User: A lone proline lies at one end of this site, on a CBS domain-containing protein from Pseudonocardia. A nanobody is modelled against it.

Target sequence: MSIVRAGAALLRSVLPGTGRARIRTCGTLAGRLDGLVAADVMTPRPYLAPGWWTVQALVEHLLGPDGPRYRVFPVVDVHGRLLGRLHLAELGAIDRDARATTTVADVARPVPPELVVDSGMPLEQVLRRPHGPCREIVVQHGGRVVGVIATTDLQRAAELAALRSDASEHDVPWNGSIGWE

Starting nanobody: QVQLVESGGGLVQAGGSLRLSCAASRRLSWNYVTAWFRQAPGKEREFVAKITNRFGRTTYGDSVKGRFTISRDNAEYLVYLQMDSLKPEDTAVYYCAARSVKRSADRESSYAYWGQGTQVTVSS

The two are predicted to dock like this:
Amino acid sequence: MSIVRAGAALLRSVLPGTGRARIRTCGTLAGRLDGLVAADVMTPRPYLAPGWWTVQALVEHLLGPDGPRYRVFPVVDVHGRLLGRLHLAELGAIDRDARATTTVADVARPVPPELVVDSGMPLEQVLRRPHGPCREIVVQHGGRVVGVIATTDLQRAAELAALRSDASEHDVPWNGSIGWE
Amino acid sequence: QVQLVESGGGLVQAGGSLRLSCAASRRLSWNYVTAWFRQAPGKEREFVAKITNRFGRTTYGDSVKGRFTISRDNAEYLVYLQMDSLKPEDTAVYYCAARSVKRSADRESSYAYWGQGTQVTVSS
């Protein structure tokens, strides 16, 4: 039996109570993540592309000295509400003579609702959402985009939780929540 | 692989109104634009109006602006062209067409899917 596919799977299922892998059941790692919410693990304040800009204006900004270095970014309206998501390569596929008359909103790829979460959503619920490469989670607060969660954010959270569990296992009995006695 | 079918054409007196419909054989993806073109006898096909699937943004040709309205139903399978204040110059075969939002706006070569057309005749 391979003990660990936790990092690659982020969450894996094994028989409860076997103790063979710290992340093998949702209950085991999710228990150590109690009290964490989406905001605790997200990348905050991502670059937000203004949906009301023309594609031309966005391209000029991205090529300028202050352009963000991201390849994927949320697209928002004037109120900060999510309109969709845009990959840098998708801008290059737009005909040059269409750039001045096409808005960023018109080319923003829809984000599936299951990939949009509230900043206060418990992390174990976030981890149950379908996610992975090219399926980053968008985090909202008060209907406005405040962050994103990439696979690497979730992996870092799991690794930090494992560090807390190791200290908890060595010092006190673990009871499935934050390892307090 | 999408078929477009126009309907609602016919004969109407000048000053009258007519509503054209465009039915798609299946739902077009979020990144499509549906447009109406028209071709009068002896003339080249001209852009009339377009609507985006994503947010319903509309654009009109100069000759029909203020008189024609393009719209979509909630199911996104139908696109309408409401034609008001019709003139004899509006007499043409009207075509429904669809393209990706990434293409140059309003040249017929940018459109991948076309209907067979419906005749609109405006009499004096």

How do they meet?

Reply: That proline, target Pro110, lies against the nanobody's Trp30 in CDR1 and Arg54 in CDR2. Nanobody Arg57 and Arg107 form salt bridges with target Asp106 and Asp97, while CDR3 follows the target's Ala93, Ile94 and Asp95. Numbering runs sequentially along each chain, with no antibody scheme. All structures and outcomes here are computed, and none has been measured.

User: With the starting nanobody as the reference, what about mutating its arginine 54 to valine and arginine 103 to glutamine?

Reply: Arg54 hydrogen-bonds to the target backbone at Leu83 and Ala108 and rests on Pro110; Arg103, in CDR3, only grazes Asp95 and Ala98. The result is a large predicted loss, with no reliable pose. Valine cannot make those hydrogen bonds, though either mutation could be responsible.

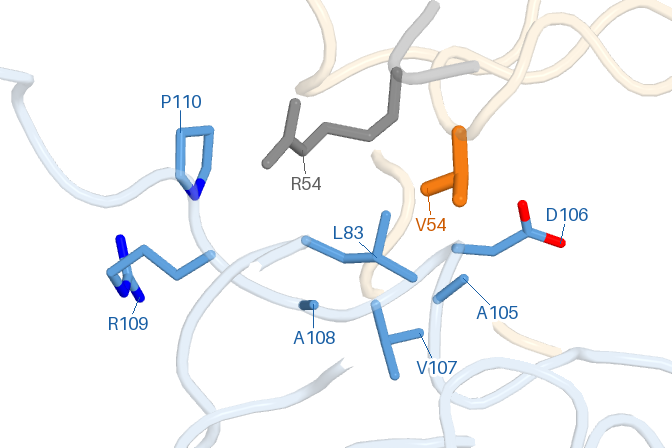
Arginine 54 to valine, overlaid on the reference pose near target Leu83, Ala108 and Pro110, with the old side chain gray, the new orange and the target blue. Each close-up shows one of several predicted models, with close polar atoms joined by dashes; the text goes by what most predictions agree on, which may be fewer bonds.

User: And lysine 102 to tyrosine?

Reply: This CDR3 lysine packs against target Ala93 and Ile94, with a backbone-to-backbone hydrogen bond to Asp95. The design is predicted to bind better and becomes the reference. Tyrosine keeps those contacts and adds target Val107, so its ring probably covers this nonpolar patch more fully.

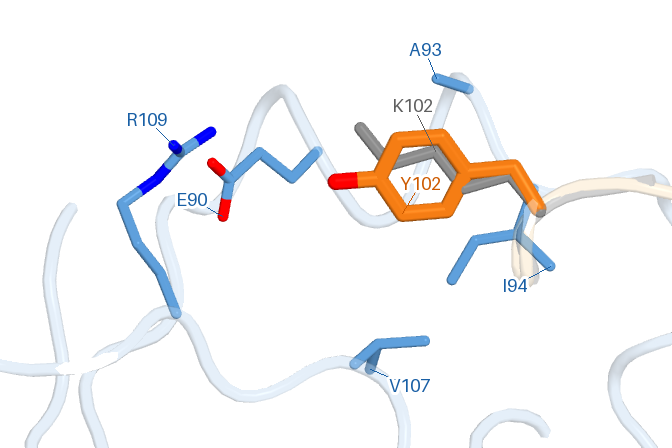
Lysine 102 to tyrosine, beside target Ala93, Ile94 and Val107.

User: What does arginine 54 to serine do?

Reply: It replaces the side chain linking target Leu83, Ala108 and Pro110, and the modelled interaction gets weaker. Serine merely brushes target Ala105 and Asp106, and the neighboring nanobody Phe55 loses its contact with that alanine. Serine seems too short to span the gap.

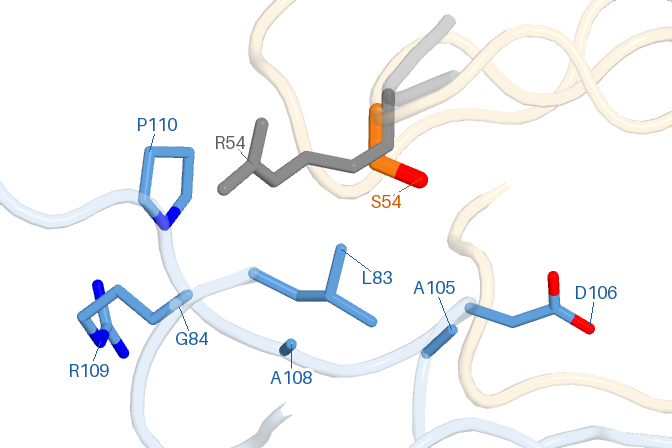
Arginine 54 to serine, near target Leu83, Ala105, Asp106 and Ala108.

User: How about valine 101 to isoleucine with tyrosine 102 to glutamine?

Reply: Both original residues touch target Val107, and the tyrosine also covers Ala93 and Ile94. This design ranks lower. Isoleucine adds target Thr102 and Asp106, but glutamine retains only Ile94 and the backbone bond. Lost nonpolar coverage may outweigh the additions.

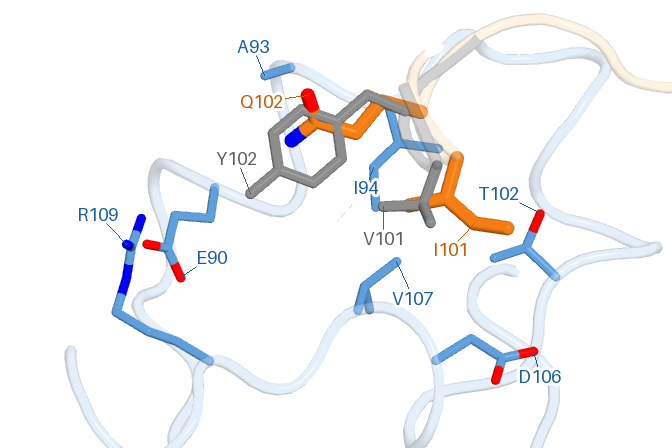
Valine 101 to isoleucine and tyrosine 102 to glutamine, near target Ile94, Thr102 and Val107.

User: Valine 101 to phenylalanine, plus arginine 103 to serine?

Reply: Val101 sits against target Val107, and in this reference Arg103 forms a salt bridge with target Asp95. The pair is predicted to bind much worse, and no dependable pose emerges. Crowding by the ring, loss of the charge, or both could explain it.

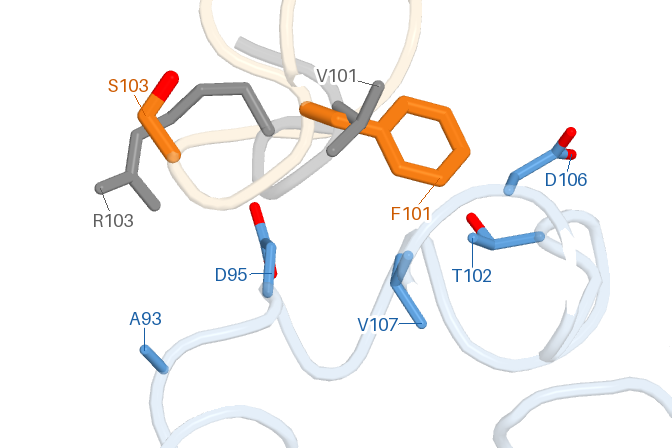
Valine 101 to phenylalanine and arginine 103 to serine, near target Asp95 and Val107.

User: What about arginine 103 to asparagine alone?

Reply: Here the only residue changed is the one paired with target Asp95. The design ranks far lower. Asparagine hardly reaches that aspartate, and nanobody Tyr102 slips off target Ala93. A positive charge beside this acidic loop may help seat CDR3.

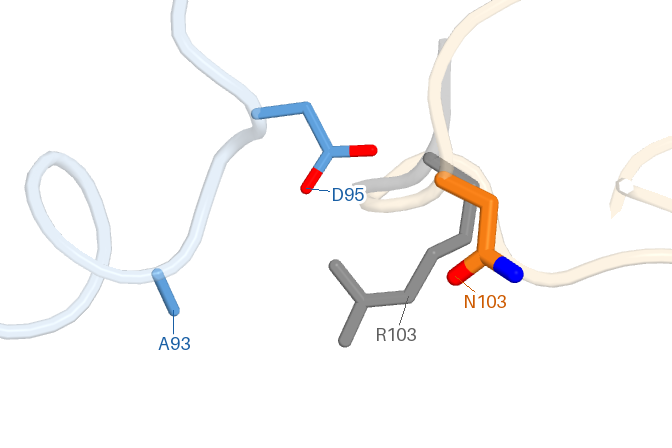
Arginine 103 to asparagine, beside target Ala93 and Asp95.

User: And arginine 54 to tyrosine with serine 104 to histidine?

Reply: Arg54 bonds to the target backbone, while Ser104, in CDR3, hydrogen-bonds to target Asp95 and Asp97. The modelled interaction gets much weaker, leaving no trustworthy pose. Rings may fit poorly in place of either residue, but their effects cannot be separated.

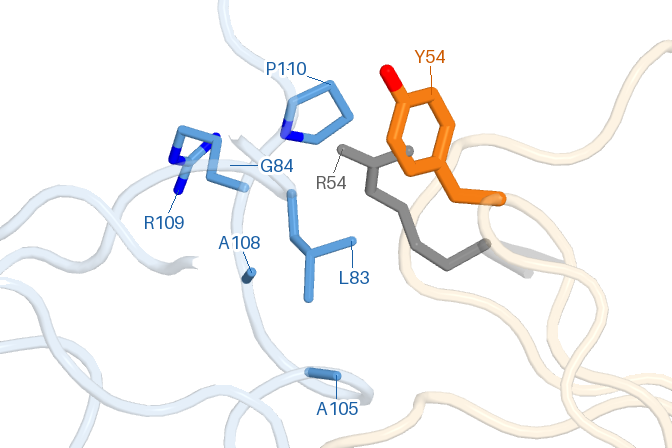
Arginine 54 to tyrosine, near target Leu83, Ala108 and Pro110.

User: Suppose we take valine 101 to arginine and arginine 103 to phenylalanine?

Reply: Those residues provide packing on target Val107 and the salt bridge to Asp95. A large predicted loss follows, without a convincing pose. The chemistry looks mismatched twice over: a charge facing a nonpolar residue, and a nonpolar ring facing an acid.

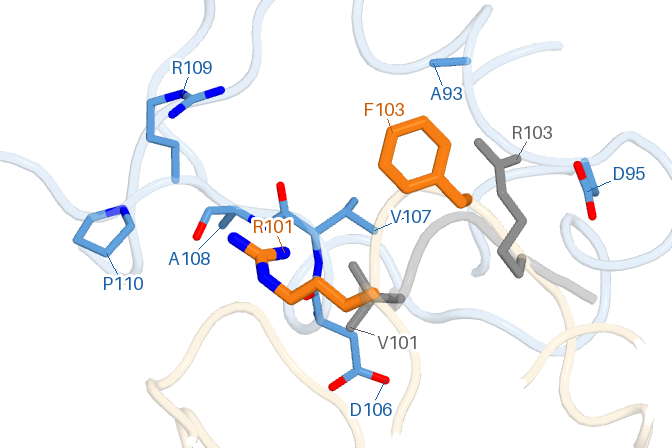
Valine 101 to arginine and arginine 103 to phenylalanine, overlaid on the reference pose near target Asp95 and Val107.

User: What about arginine 99 to lysine with serine 104 to glycine?

Reply: Arg99, in CDR3, has no lasting target contact; Ser104 bonds to target Asp95 and Asp97. This design ranks higher, and both mutations enter the reference. Lys99 also makes no steady contact, and glycine keeps only the backbone bond to Asp95. Nanobody Arg57, however, now bonds to the backbone of target Thr101 and packs against Thr103. The nanobody may settle differently, though neither mutation can be credited alone.

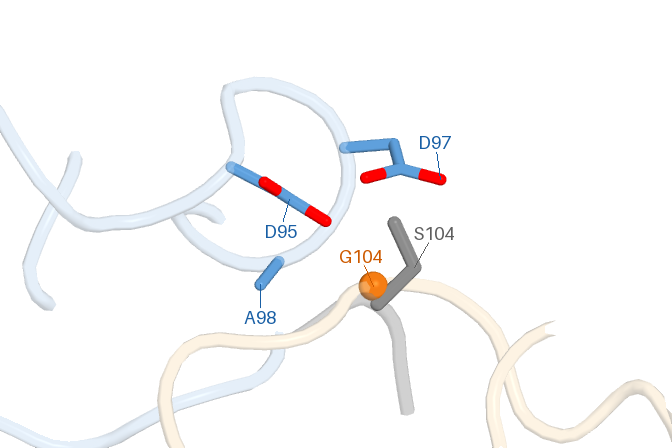
Serine 104 to glycine, beside target Asp95, Asp97 and Ala98.

User: Then glycine 104 to alanine?

Reply: Glycine touches the target through its backbone bond to Asp95. With alanine, the design is predicted to bind far worse. The bond survives and alanine even packs against Asp95, so the contacts do not explain it. Perhaps the loop needs either glycine's flexibility or serine's hydroxyl.

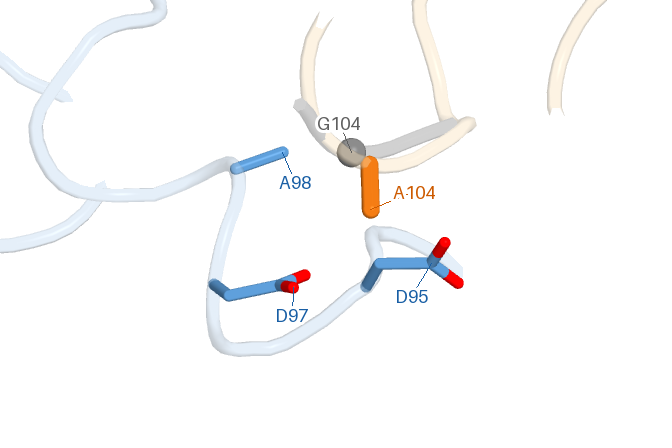
Glycine 104 to alanine, beside target Asp95 and Asp97.

User: And arginine 54 to glycine?

Reply: This removes the side chain that reaches target Leu83, Ala108 and Pro110. The predicted loss is large. Glycine makes no stable contact, which suggests that the arginine anchors CDR2.

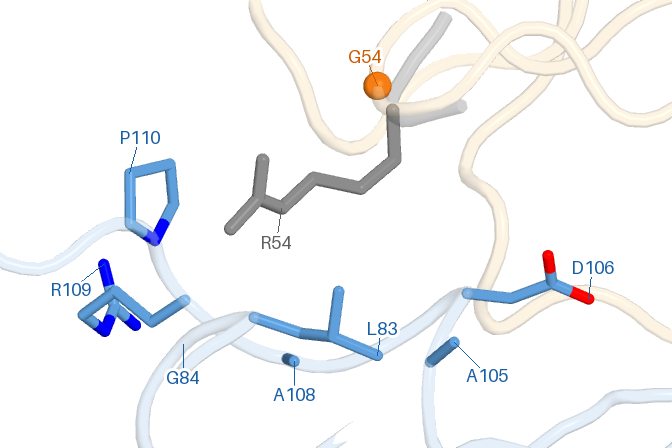
Arginine 54 to glycine, near target Leu83, Ala108 and Pro110.

User: How does arginine 54 to asparagine fare with tyrosine 102 to lysine?

Reply: The arginine bonds to target Leu83 and Ala108; the tyrosine covers Ala93, Ile94 and Val107. The design ranks much lower. Asparagine bonds to the target backbone at Ala105, Asp106 and Ala108, and nanobody Phe55 shifts from Ala105 onto Ala108 and Pro110. Nanobody Arg57 gains target Ala105 but loses Thr101, while Lys102 and Trp30 both miss target Val107. The new bonds apparently cannot compensate for this rearrangement.

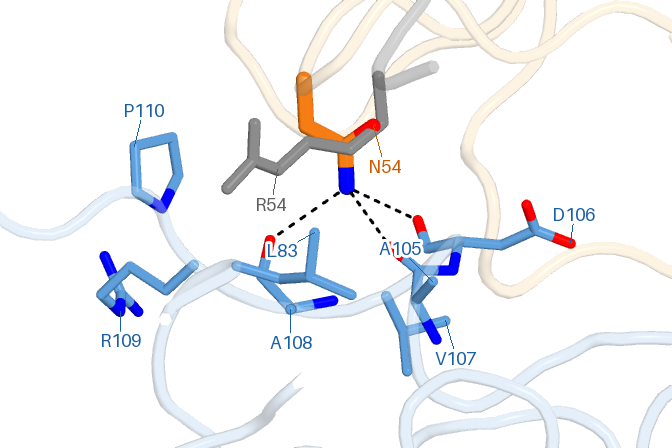
Arginine 54 to asparagine, near target Ala105, Asp106 and Ala108.

User: What about tryptophan 30 to tyrosine?

Reply: Trp30 lies across target Val107, Ala108, Arg109 and Pro110. The predicted binding is about unchanged, and the reference stays. Tyrosine holds only Arg109 and Pro110, and nanobody Val101 loses target Val107. A sizeable ring over those two residues may be enough.

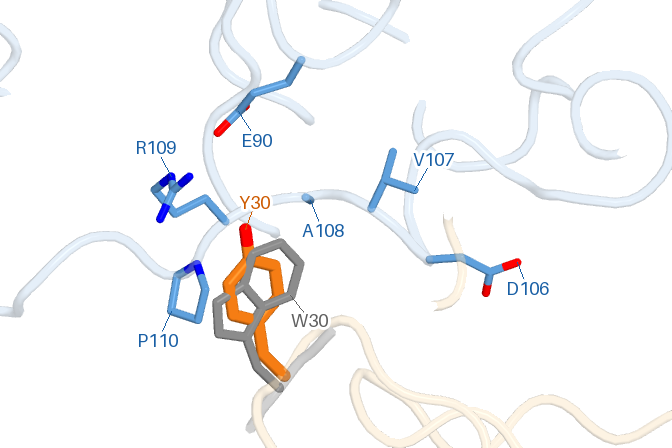
Tryptophan 30 to tyrosine, beside target Val107, Arg109 and Pro110.

User: Arginine 54 to phenylalanine, together with alanine 105 to tyrosine?

Reply: Arg54 bonds to target Leu83 and Ala108, and the nanobody's Ala105, in CDR3, makes a backbone bond to target Asp97. The modelled interaction becomes far weaker, with no credible pose. Phenylalanine cannot replace arginine's hydrogen bonds, and tyrosine might also crowd the loop.

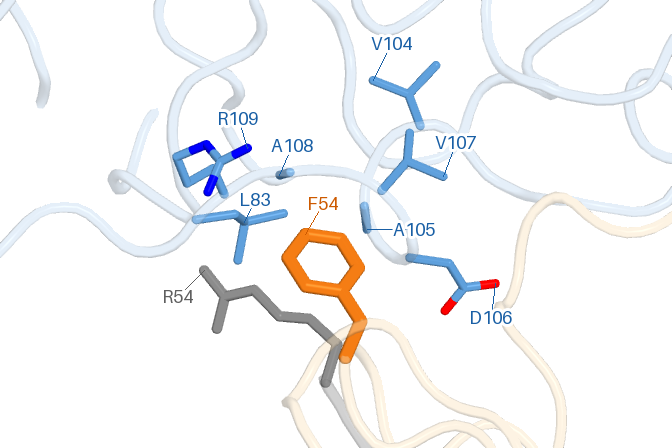
Arginine 54 to phenylalanine, overlaid on the reference pose near target Leu83 and Ala108.

User: And tyrosine 102 to aspartate with glycine 104 to asparagine?

Reply: Both make backbone bonds to target Asp95, and the tyrosine covers the nonpolar patch. The design is predicted to bind much worse. Those bonds persist, but aspartate packs only against Ile94, asparagine presses on Asp95 and Asp97, and nanobody Val101 loses target Val107. Negative charge near an acidic loop and crowding are both plausible costs.

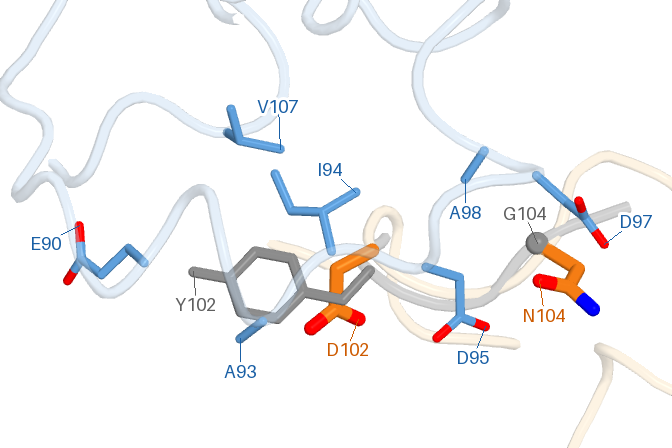
Tyrosine 102 to aspartate and glycine 104 to asparagine, near target Ile94, Asp95 and Asp97.

User: What happens with tryptophan 30 to lysine?

Reply: Tryptophan spans the target from Val107 to Pro110. Replacing it brings a large predicted loss. Lysine finds no lasting contact, probably because it lacks a flat face and shares the positive charge of target Arg109.

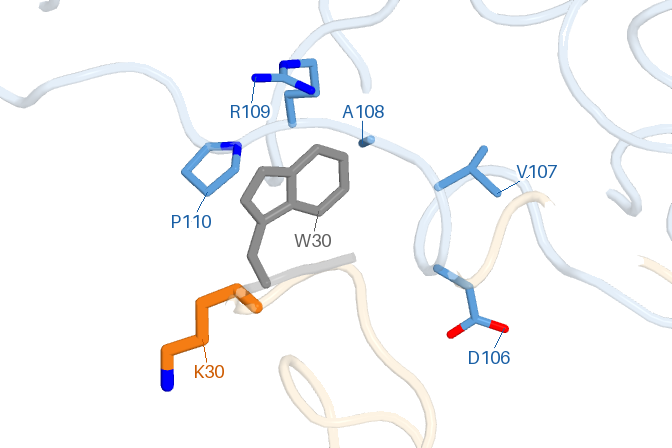
Tryptophan 30 to lysine, near target Arg109 and Pro110.

User: And tryptophan 30 to histidine with phenylalanine 55 to tyrosine?

Reply: Trp30 covers that same stretch, while Phe55 rests on target Leu83 and Ala105. This design ranks far lower. Tyrosine keeps both contacts and adds a hydrogen bond to the Leu83 backbone, but histidine touches only Pro110. Its smaller, more polar ring is the likelier cause, though neither mutation appears alone.

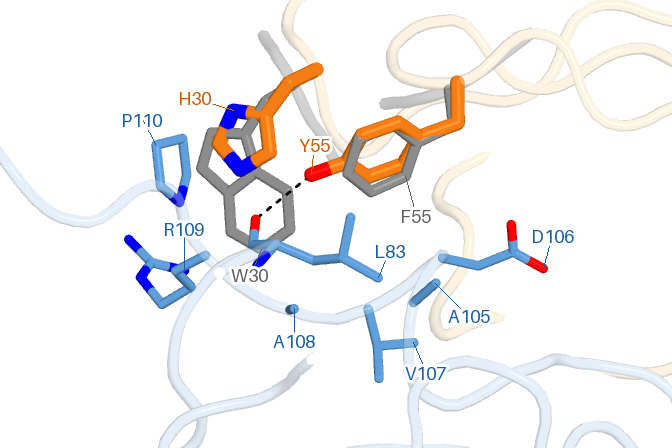
Tryptophan 30 to histidine and phenylalanine 55 to tyrosine, near target Leu83, Ala105 and Pro110.

User: What about serine 29 to proline with arginine 103 to lysine?

Reply: Ser29, in CDR1, has no steady target contact. Arg103 now bonds to the backbone of target Ala93 as well as pairing with Asp95. The outcome is a predicted gain, making this the reference. Proline makes no steady contact either, and lysine only skims Asp95 and Ala98, so contacts do not account for it. Proline may stiffen the loop beside Trp30 while lysine preserves the charge.

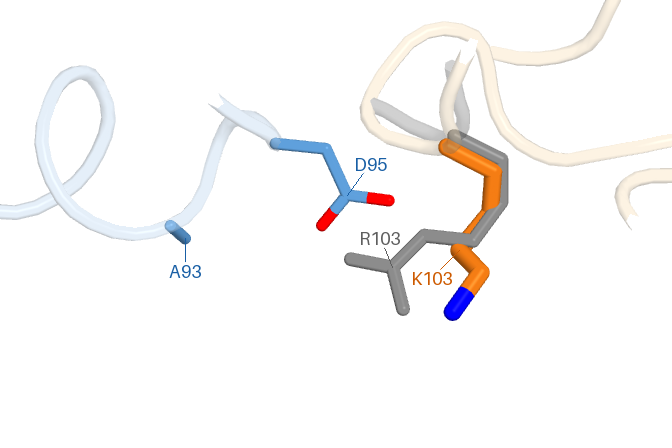
Arginine 103 to lysine, beside target Ala93 and Asp95.

User: Which design is best overall?

Reply: That one, which is predicted to bind far better than the start and has a confidently modelled interface. It carries serine 29 to proline, arginine 99 to lysine, lysine 102 to tyrosine, arginine 103 to lysine and serine 104 to glycine.

Final nanobody: QVQLVESGGGLVQAGGSLRLSCAASRRLPWNYVTAWFRQAPGKEREFVAKITNRFGRTTYGDSVKGRFTISRDNAEYLVYLQMDSLKPEDTAVYYCAAKSVYKGADRESSYAYWGQGTQVTVSS

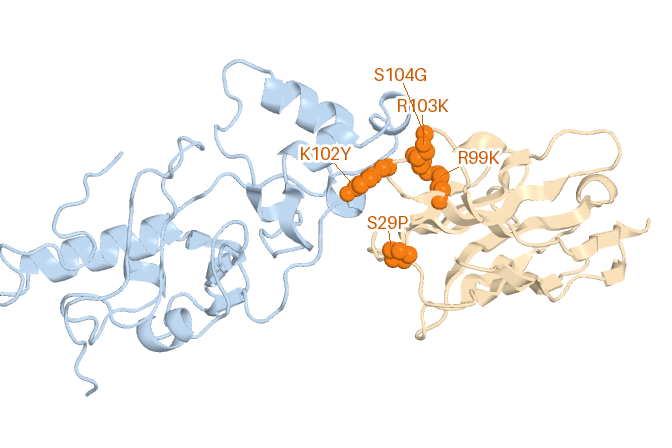
The whole final complex, with the target pale blue, the nanobody pale orange and the side chains that differ from the start as orange spheres.

User: So what does this target want from a binder?

Reply: The predictions favor large aromatic rings on its nonpolar surfaces: tryptophan or tyrosine at nanobody position 30 over target Arg109 and Pro110, and tyrosine at 102 over Ala93, Ile94 and Val107. They favor arginine at 54, long enough to bond to the target backbone at both Leu83 and Ala108; every design replacing it ranks lower.

Beside target Asp95, they favor a positive residue at 103, even without a steady salt bridge, and glycine at 104, where serine is also tolerated. Nanobody Phe55 and Val101 add packing, while Arg57 and Arg107 pair with target Asp106 and Asp97, although none of these four is mutated alone.

The predictions argue against lysine at 30, a neutral residue at 103 and alanine at 104. Less certainly, since those mutations come in pairs, they disfavor histidine at 30, bulk at 101 or 104, and glutamine or aspartate at 102.